# Fitting a nanobody to the strands and helix of LAMTOR5

A protein surface that mixes oily and charged groups poses an awkward problem: a binder must cover the hydrocarbon without depriving nearby polar atoms of their partners. The site considered here, on late endosomal/lysosomal adaptor and MAPK and MTOR activator 5 (LAMTOR5) from Oppiidae mites, was of this kind. Its strands displayed nonpolar side chains among lysines, beside a helix bearing both polar and nonpolar residues. All structures and outcomes below were computed, and remain plausible predictions untested by measurement.

Target sequence: MEKQLKDISAEALNNDKVCGFLCVDNNGLCLTASGEANERSSGTVATIASLAQKLDSSNPIVSIESDKRQILIKTTKDITTAIYKSC

Starting nanobody (VHH): QVQLVETGGGLVQAGGSLRLSCATSGFPIDLVNMGWYRQAPGKERELVASIDSDGHTGYADSVKGRFTISRDNAKNTISLEMNSLKPDDTAVYYCNIIARYDDPFGNWGQGTQVTVSS

In silico complex, binder last:
């Protein structure tokens, strides 16, 4: 029986999806910004990622959660990405 | 920069199987919901399968029981296993993140053509 294939429709999953995307380089320069992300946040995002790596050298994911949204920040191969969710 | 490269398409007879692969780079796939979309000639692109960051999957009614999406975060890949293929499944297949707005990366990949003959 394939009951698990009926649990979640493709449209139901659309409710928990990315609402903004921001990529910055090692210098804090915005490489791309879309959706609810603002390129003016690039320096702040880069600084947060840098401080997080000083706290935890294993390349941590930073999660910033508020009543309005969640922002996930991670660095991969010298690119820092901020992903805006739950907007 | 973000890249999305779809492979594994081809010509197959009805009832056959294909496995599509999406190689990604430039973003952390483990933090987003990923989807497979398809676009037949003259039709709008439609989401057919999705997988969230926790591994929960969803499918369009037209493909339920026949398609299986999976992700391999270590390899930065998303796969679509397609079984019991029908001529109506003929389309170009694309992968992307699932976002509340169009074109979060400024582009789509090239896609991979799937053609199902009767």
């Amino acid at each position: 029986m394939e009951k698990q294939l009926k649990d979640i429709s493709a449209e139901a999953l659309n409710n928990d999806k990315v609402c903004g995307f921001l990529c910055v380089d090692n210098n804090g320069l915005c490489l791309t910004a879309s959706g609810e992300a603002n390129e003016r946040s690039s320096g702040t995002v880069a600084t947060i990622a840098s401080l997080a790596q000083k706290l935890d050298s294993s390349n941590p994911i930073v999660s910033i959660e508020s009543d309005k949204r969640q922002i996930l920040i991670k660095t991969t191969k010298d690119i820092t990405t901020a992903i805006y969710k739950s907007c | 920069q973000v890249q999305l490269v779809e492979t594994g398409g081809g010509l197959v007879q009805a009832g056959g199987s294909l496995r599509l692969s999406c190689a990604t780079s430039g973003f952390p796939i483990d933090l987003v919901n990923m989807g497979w979309y398809r676009q037949a000639p003259g039709k709008e692109r439609e989401l057919v399968a999705s997988i969230d960051s926790d591994g929960h999957t969803g499918y369009a009614d037209s493909v339920k029981g026949r398609f299986t999406i999976s992700r391999d975060n270590a390899k930065n890949t998303i796969s679509l296993e397609m079984n019991s293929l029908k001529p109506d499944d003929t389309a170009v297949y694309y992968c992307n993140i699932i976002a509340r707005y169009d074109d979060p990366f400024g582009n789509w990949g090239q896609g991979t053509q799937v053609t199902v003959s009767s």

Residues are numbered sequentially along each chain, not by an antibody convention. In the starting model, the binder's CDR1 loop lay over target F21, I83 and their neighbours, while CDR3 paired its backbone with target V18 and reached toward S34. Each mutant carried one substitution and was compared with the template, meaning the best design up to that point.

## Y101->V

Next to the template, the Y101->V mutant was predicted to bind worse. In CDR3, Y101 had rested against target C19, G20, S34 and G35 and hydrogen-bonded to S34. With valine, the model found no reliable binding position. Glycines leave shallow surfaces that a flat ring can cover, and a short, branched side chain probably supplied neither that coverage nor the polar link. Tyrosine was retained.

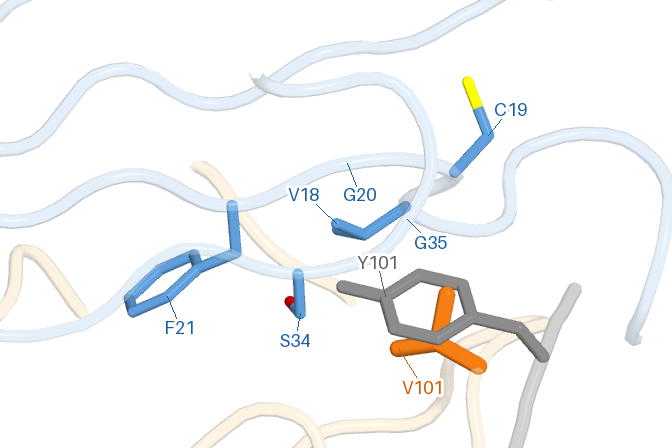
Y101->V beside target C19, G20, S34 and G35, with the old side chain in gray, the new one in orange and the target's residues in blue. Only one of the repeated predictions is pictured each time, with dashes for its possible hydrogen bonds; a bond that most other predictions lack is treated as absent in the text.

## G58->N

In essence, G58->N left predicted binding where it was. Neither glycine nor asparagine at this CDR2 position touched the target consistently, so the added amide apparently had no partner. Binder P28 lost contact with target I83 at no evident cost. The template was unchanged.

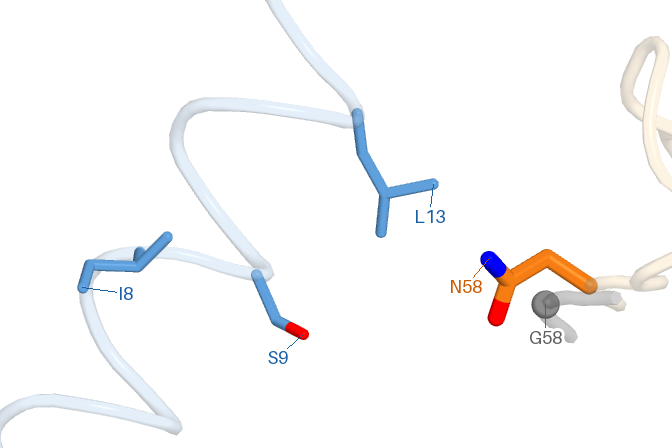
G58->N shown with target I8, S9 and L13.

## F105->G

Given F105->G, the binder was expected to hold the target less well. This CDR3 phenylalanine had leaned on target F21, and the glycine mutant could not be placed with confidence. Removing the ring presumably uncovered a hydrophobic surface, and glycine's flexibility may also have loosened the loop. F105 stayed.

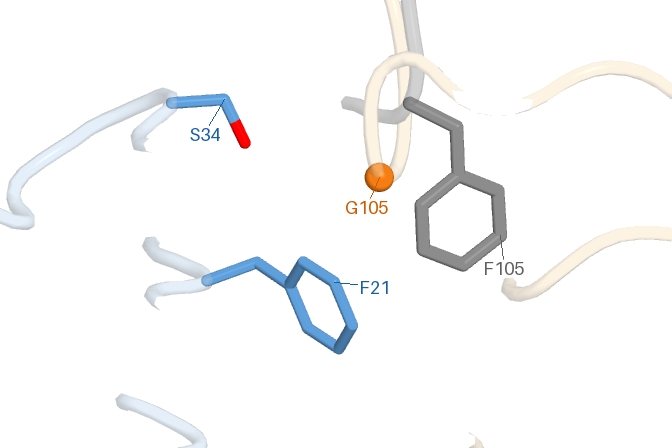
F105->G shown with target F21 and S34.

## I97->V

Compared with the template, the I97->V mutant bound about equally well in the model. Valine, one carbon smaller, preserved this CDR3 residue's contact with target V18, suggesting that either branched side chain sufficed. A hydrogen bond from binder R100 to the backbone of target C87 disappeared without an obvious penalty. The substitution was not adopted.

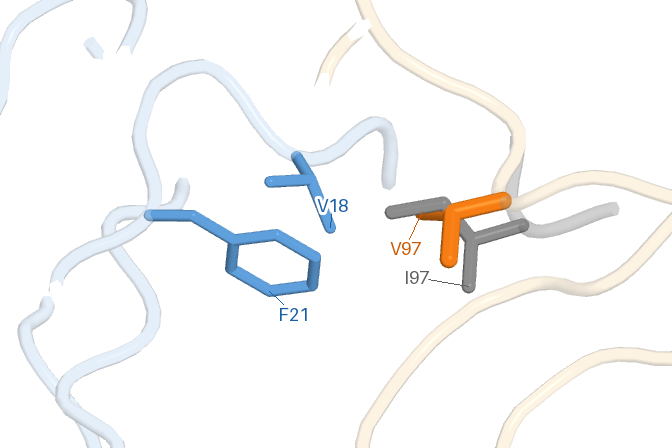
I97->V shown with target V18 and F21.

## N33->S

The N33->S substitution pushed predicted binding upward. Asparagine at this CDR1 position had only grazed target L13, D16 and K17. Serine formed hydrogen bonds with D16 through both backbone and side chain. CDR2 joined in, with binder D52 settling against D16 and the backbone of binder S53 hydrogen-bonding to it.

A hydroxyl is a good donor to a carboxylate, and serine's shortness probably let both loops approach the aspartate. This mutant became the template.

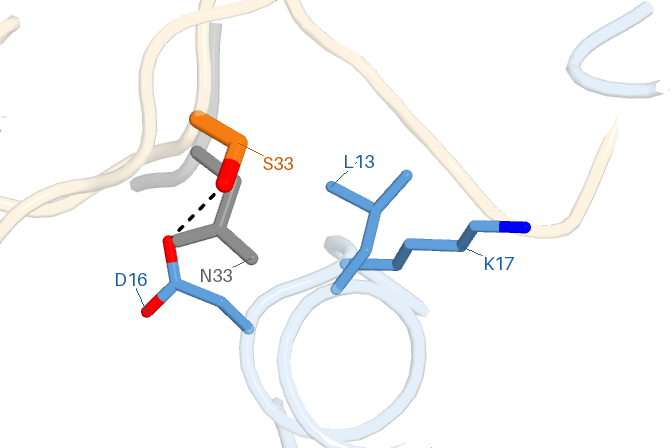
N33->S shown with target L13, D16 and K17.

## Y101->W

With Y101->W, the binder would probably have bound no differently. Tryptophan kept tyrosine's contacts with target V18, C19, G20, S34 and G35, including the hydrogen bond to S34. It touched target F21 but gave up a hydrogen bond to that residue's backbone. The binder shifted, bringing its F27 against target C23, T81 and I83.

Taken with the valine mutant, this suggested that position 101 needed a broad ring with a polar group, which either aromatic residue could provide. The template kept tyrosine.

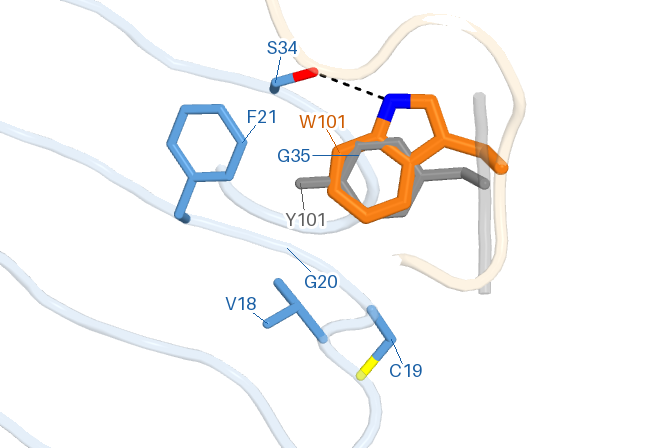
Y101->W shown with target V18, C19, G20, F21, S34 and G35.

## P104->R

Relative to the template, the P104->R mutant had weaker predicted binding. The backbone of P104, in CDR3, had hydrogen-bonded to target S34, whereas the mutant had no dependable placement. Arginine has the same backbone carbonyl, so the loss may have concerned geometry: proline's ring restricts the chain and could have held that carbonyl in position. Arginine's bulk or charge may also have interfered. Proline remained.

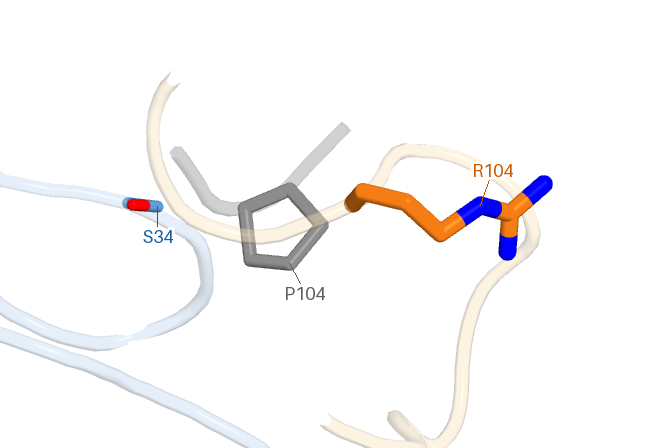
P104->R shown with target S34.

## D52->T

Overall, D52->T raised the computed binding. Binder D52, in CDR2, had sat against target D16, an uneasy pairing of negative residues. Threonine instead lay against target E11, A12 and N15 as the binder repositioned. Binder S33 gained packing with target A12 and D16, although binder L31, I97 and I98 lost contacts with target I61, V18 and K17, respectively.

Removing a negative charge near the target's acids probably helped, and threonine's methyl group may have suited the small nonpolar surface of A12. The new template carried both N33->S and D52->T.

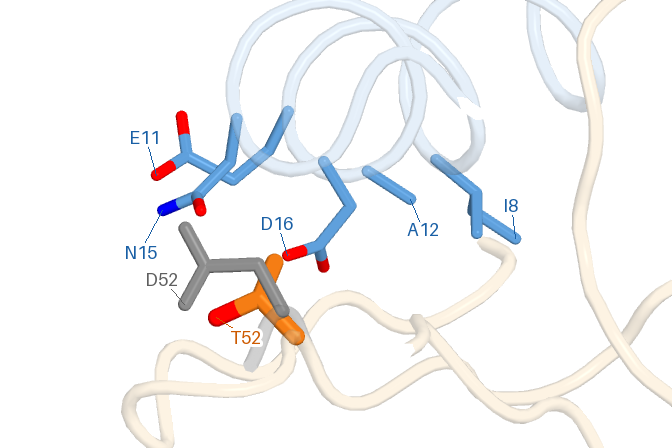
D52->T shown with target E11, A12, N15 and D16.

## S33->K

A binder given S33->K was predicted to bind far worse. Serine had nestled against target A12 and D16 while hydrogen-bonding to the latter, but the lysine mutant yielded no trustworthy complex. Although a positive charge might seem ideal beside an aspartate, the long side chain probably lacked room and may also have been repelled by target K17. Serine was kept.

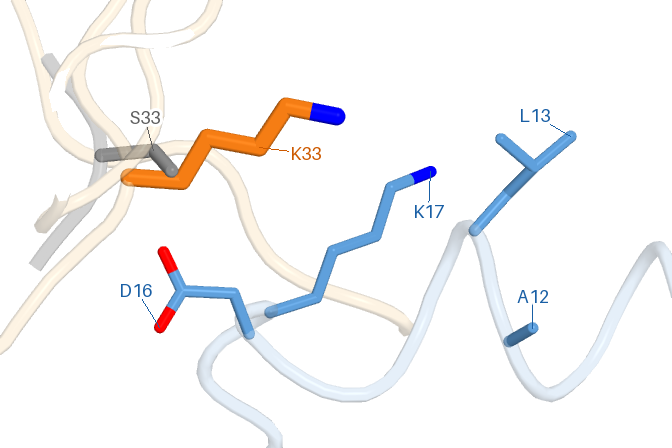
S33->K shown with target A12, L13, D16 and K17.

## I97->V in the updated template

Beside the updated template, the I97->V mutant again showed about the same predicted binding. Residue 97 now touched target F21, and valine preserved that contact. Elsewhere, small changes ran in both directions: binder P104 gained contact with target F21, for example, while binder F27 lost it. The extra carbon appeared dispensable in both settings, and the template kept isoleucine.

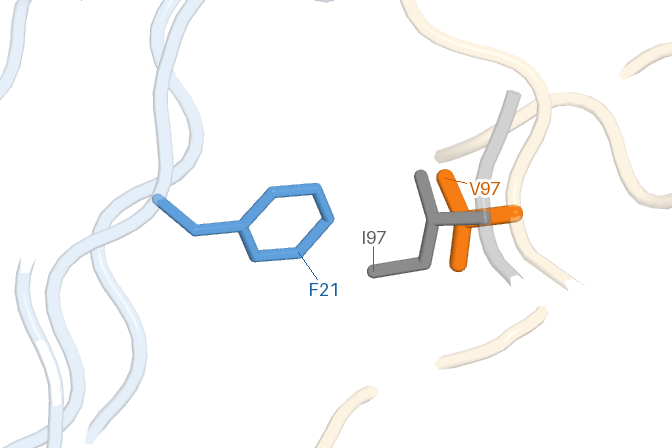
I97->V shown with target F21.

## S33->T

On balance, S33->T moved predicted binding neither up nor down. Threonine hydrogen-bonded to the side chain and backbone of target D16, though serine's packing against A12 and D16 was lost. The binder adjusted its position, and its S53 gained a hydrogen bond to target K85. A small hydroxyl-bearing residue thus seemed acceptable even with an added methyl group. The template did not change.

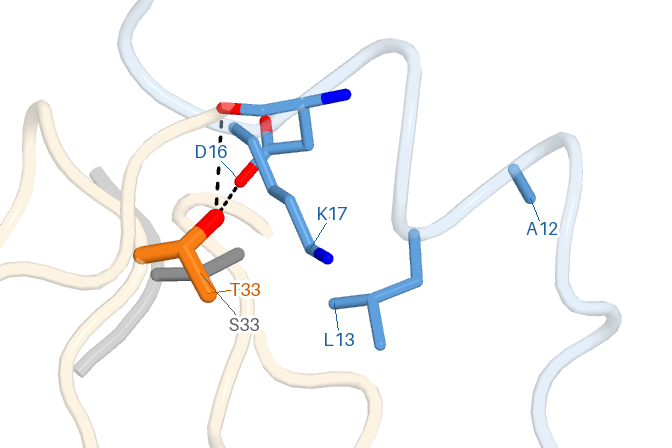
S33->T shown with target A12, D16 and K17.

## S33->H

With S33->H, the binder was expected to bind far less well. Histidine still touched and hydrogen-bonded to target D16. However, the backbone hydrogen bonds from binder residues 33 and 53 to D16 were lost, as was the contact with target A12, and the binder shifted. The ring probably held the loops away from the helix, so that keeping a side-chain hydrogen bond was not enough. The substitution was discarded.

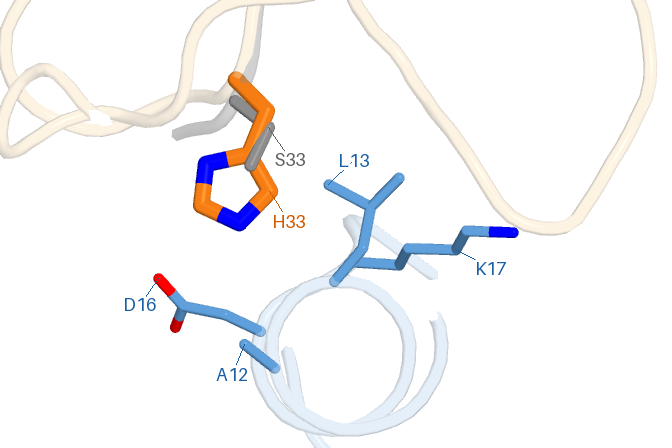
S33->H shown with target A12, D16 and K17.

## S33->E

Against the template, the S33->E mutant bound worse in the model. Glutamate formed a salt bridge with target K17, but it also placed a negative charge near D16, gave up serine's hydrogen bonds and displaced the binder. The salt bridge apparently could not repay those costs. Across all the residues tried here, small size together with a hydroxyl best explained the predicted preference. S33 stayed.

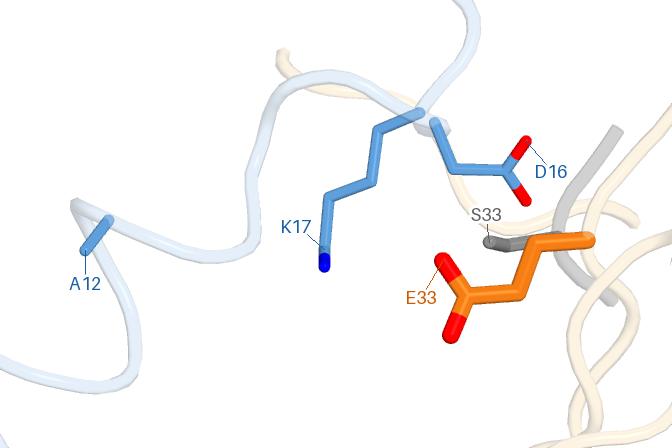
S33->E shown with target A12, D16 and K17.

## V32->G

The V32->G substitution drove predicted binding downward. This CDR1 valine had fitted against target V18 and I83, whereas glycine merely brushed D16 and V18. Binder R100 and Y101 also lost hydrogen bonds to the backbones of target L13 and F21, respectively. Deleting the side chain probably left a hydrophobic gap whose effects spread to CDR3. Valine was retained.

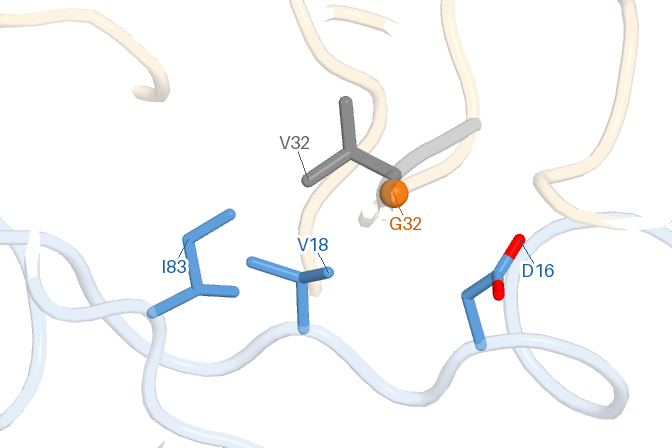
V32->G shown with target D16, V18 and I83.

## F27->Y

Given F27->Y, the binder was likely to bind much as before. Both rings at this CDR1 position lay against target F21, and the added hydroxyl found no hydrogen-bonding partner on the target. Surrounding contacts were exchanged, with binder P28 gaining target I83 as binder L31 lost it. The shared ring seemed to do the work, and the template kept phenylalanine.

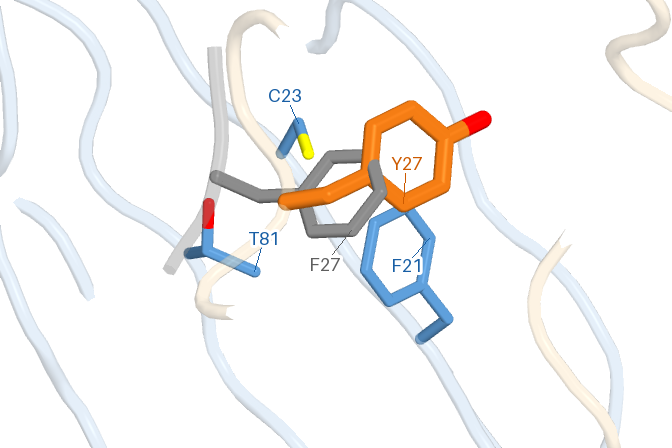
F27->Y shown with target F21, C23 and T81.

## R100->E

Next to the template, the R100->E mutant was predicted to bind better. Arginine in CDR3 had touched target L13 and K17 and hydrogen-bonded to S86 and the backbone of L13. Glutamate kept only the K17 contact and the backbone pairing with target V18. The binder shifted, bringing its S50 and T52 onto target L13 and T52 onto D16, while binder S33 left target A12.

Reversing the charge may have relieved repulsion from K17, although no salt bridge appeared, and arginine's departure may have freed L13 for CDR2. The contacts alone did not settle the cause. The substitution was carried forward.

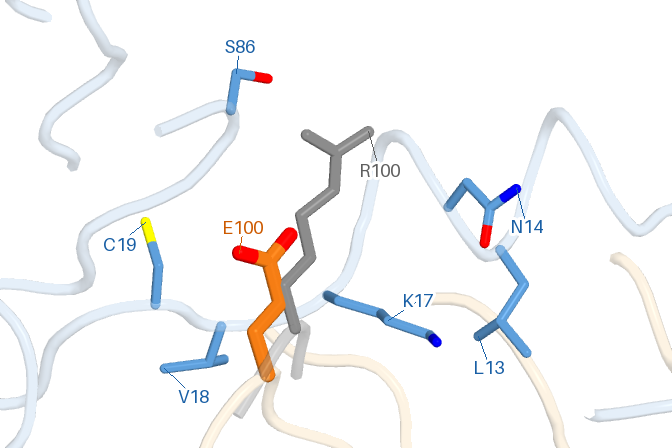
R100->E shown with target L13, K17, V18 and S86.

## The design with N33->S, D52->T and R100->E

The best design combined these three substitutions. It was predicted to bind far better than the starting nanobody, and its interface was modelled with confidence.

Final sequence: QVQLVETGGGLVQAGGSLRLSCATSGFPIDLVSMGWYRQAPGKERELVASITSDGHTGYADSVKGRFTISRDNAKNTISLEMNSLKPDDTAVYYCNIIAEYDDPFGNWGQGTQVTVSS

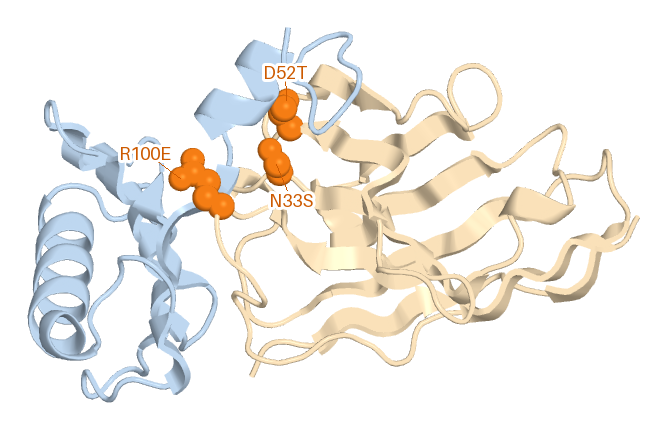
The whole final complex, with the target in pale blue, the binder in pale orange and the side chains changed by N33->S, D52->T and R100->E as orange spheres.

## What the predictions favored

On the target's strands, the predictions favored nonpolar cover: binder V32 against V18 and I83, and binder F105 against F21. Glycine was a poor replacement for either. Position 101 called for an aromatic ring able to hydrogen-bond to target S34, and proline was preferred to arginine at 104. There was latitude for isoleucine or valine at 97 and phenylalanine or tyrosine at 27. The final interface also included binder L31 among target I61, L72, K74 and I83, and salt bridges from binder D30 and D61 to target K74 and K6, respectively, though these positions were never varied.

At the helix, the model favored serine or threonine at binder position 33 to engage target D16, and threonine over aspartate at 52. At position 100, glutamate was preferred to arginine beside target K17, with the CDR3 backbone still paired to target V18. The choices to avoid were bulky side chains at 33, negative charge close to target D16, and removal of the side chains that covered the strands.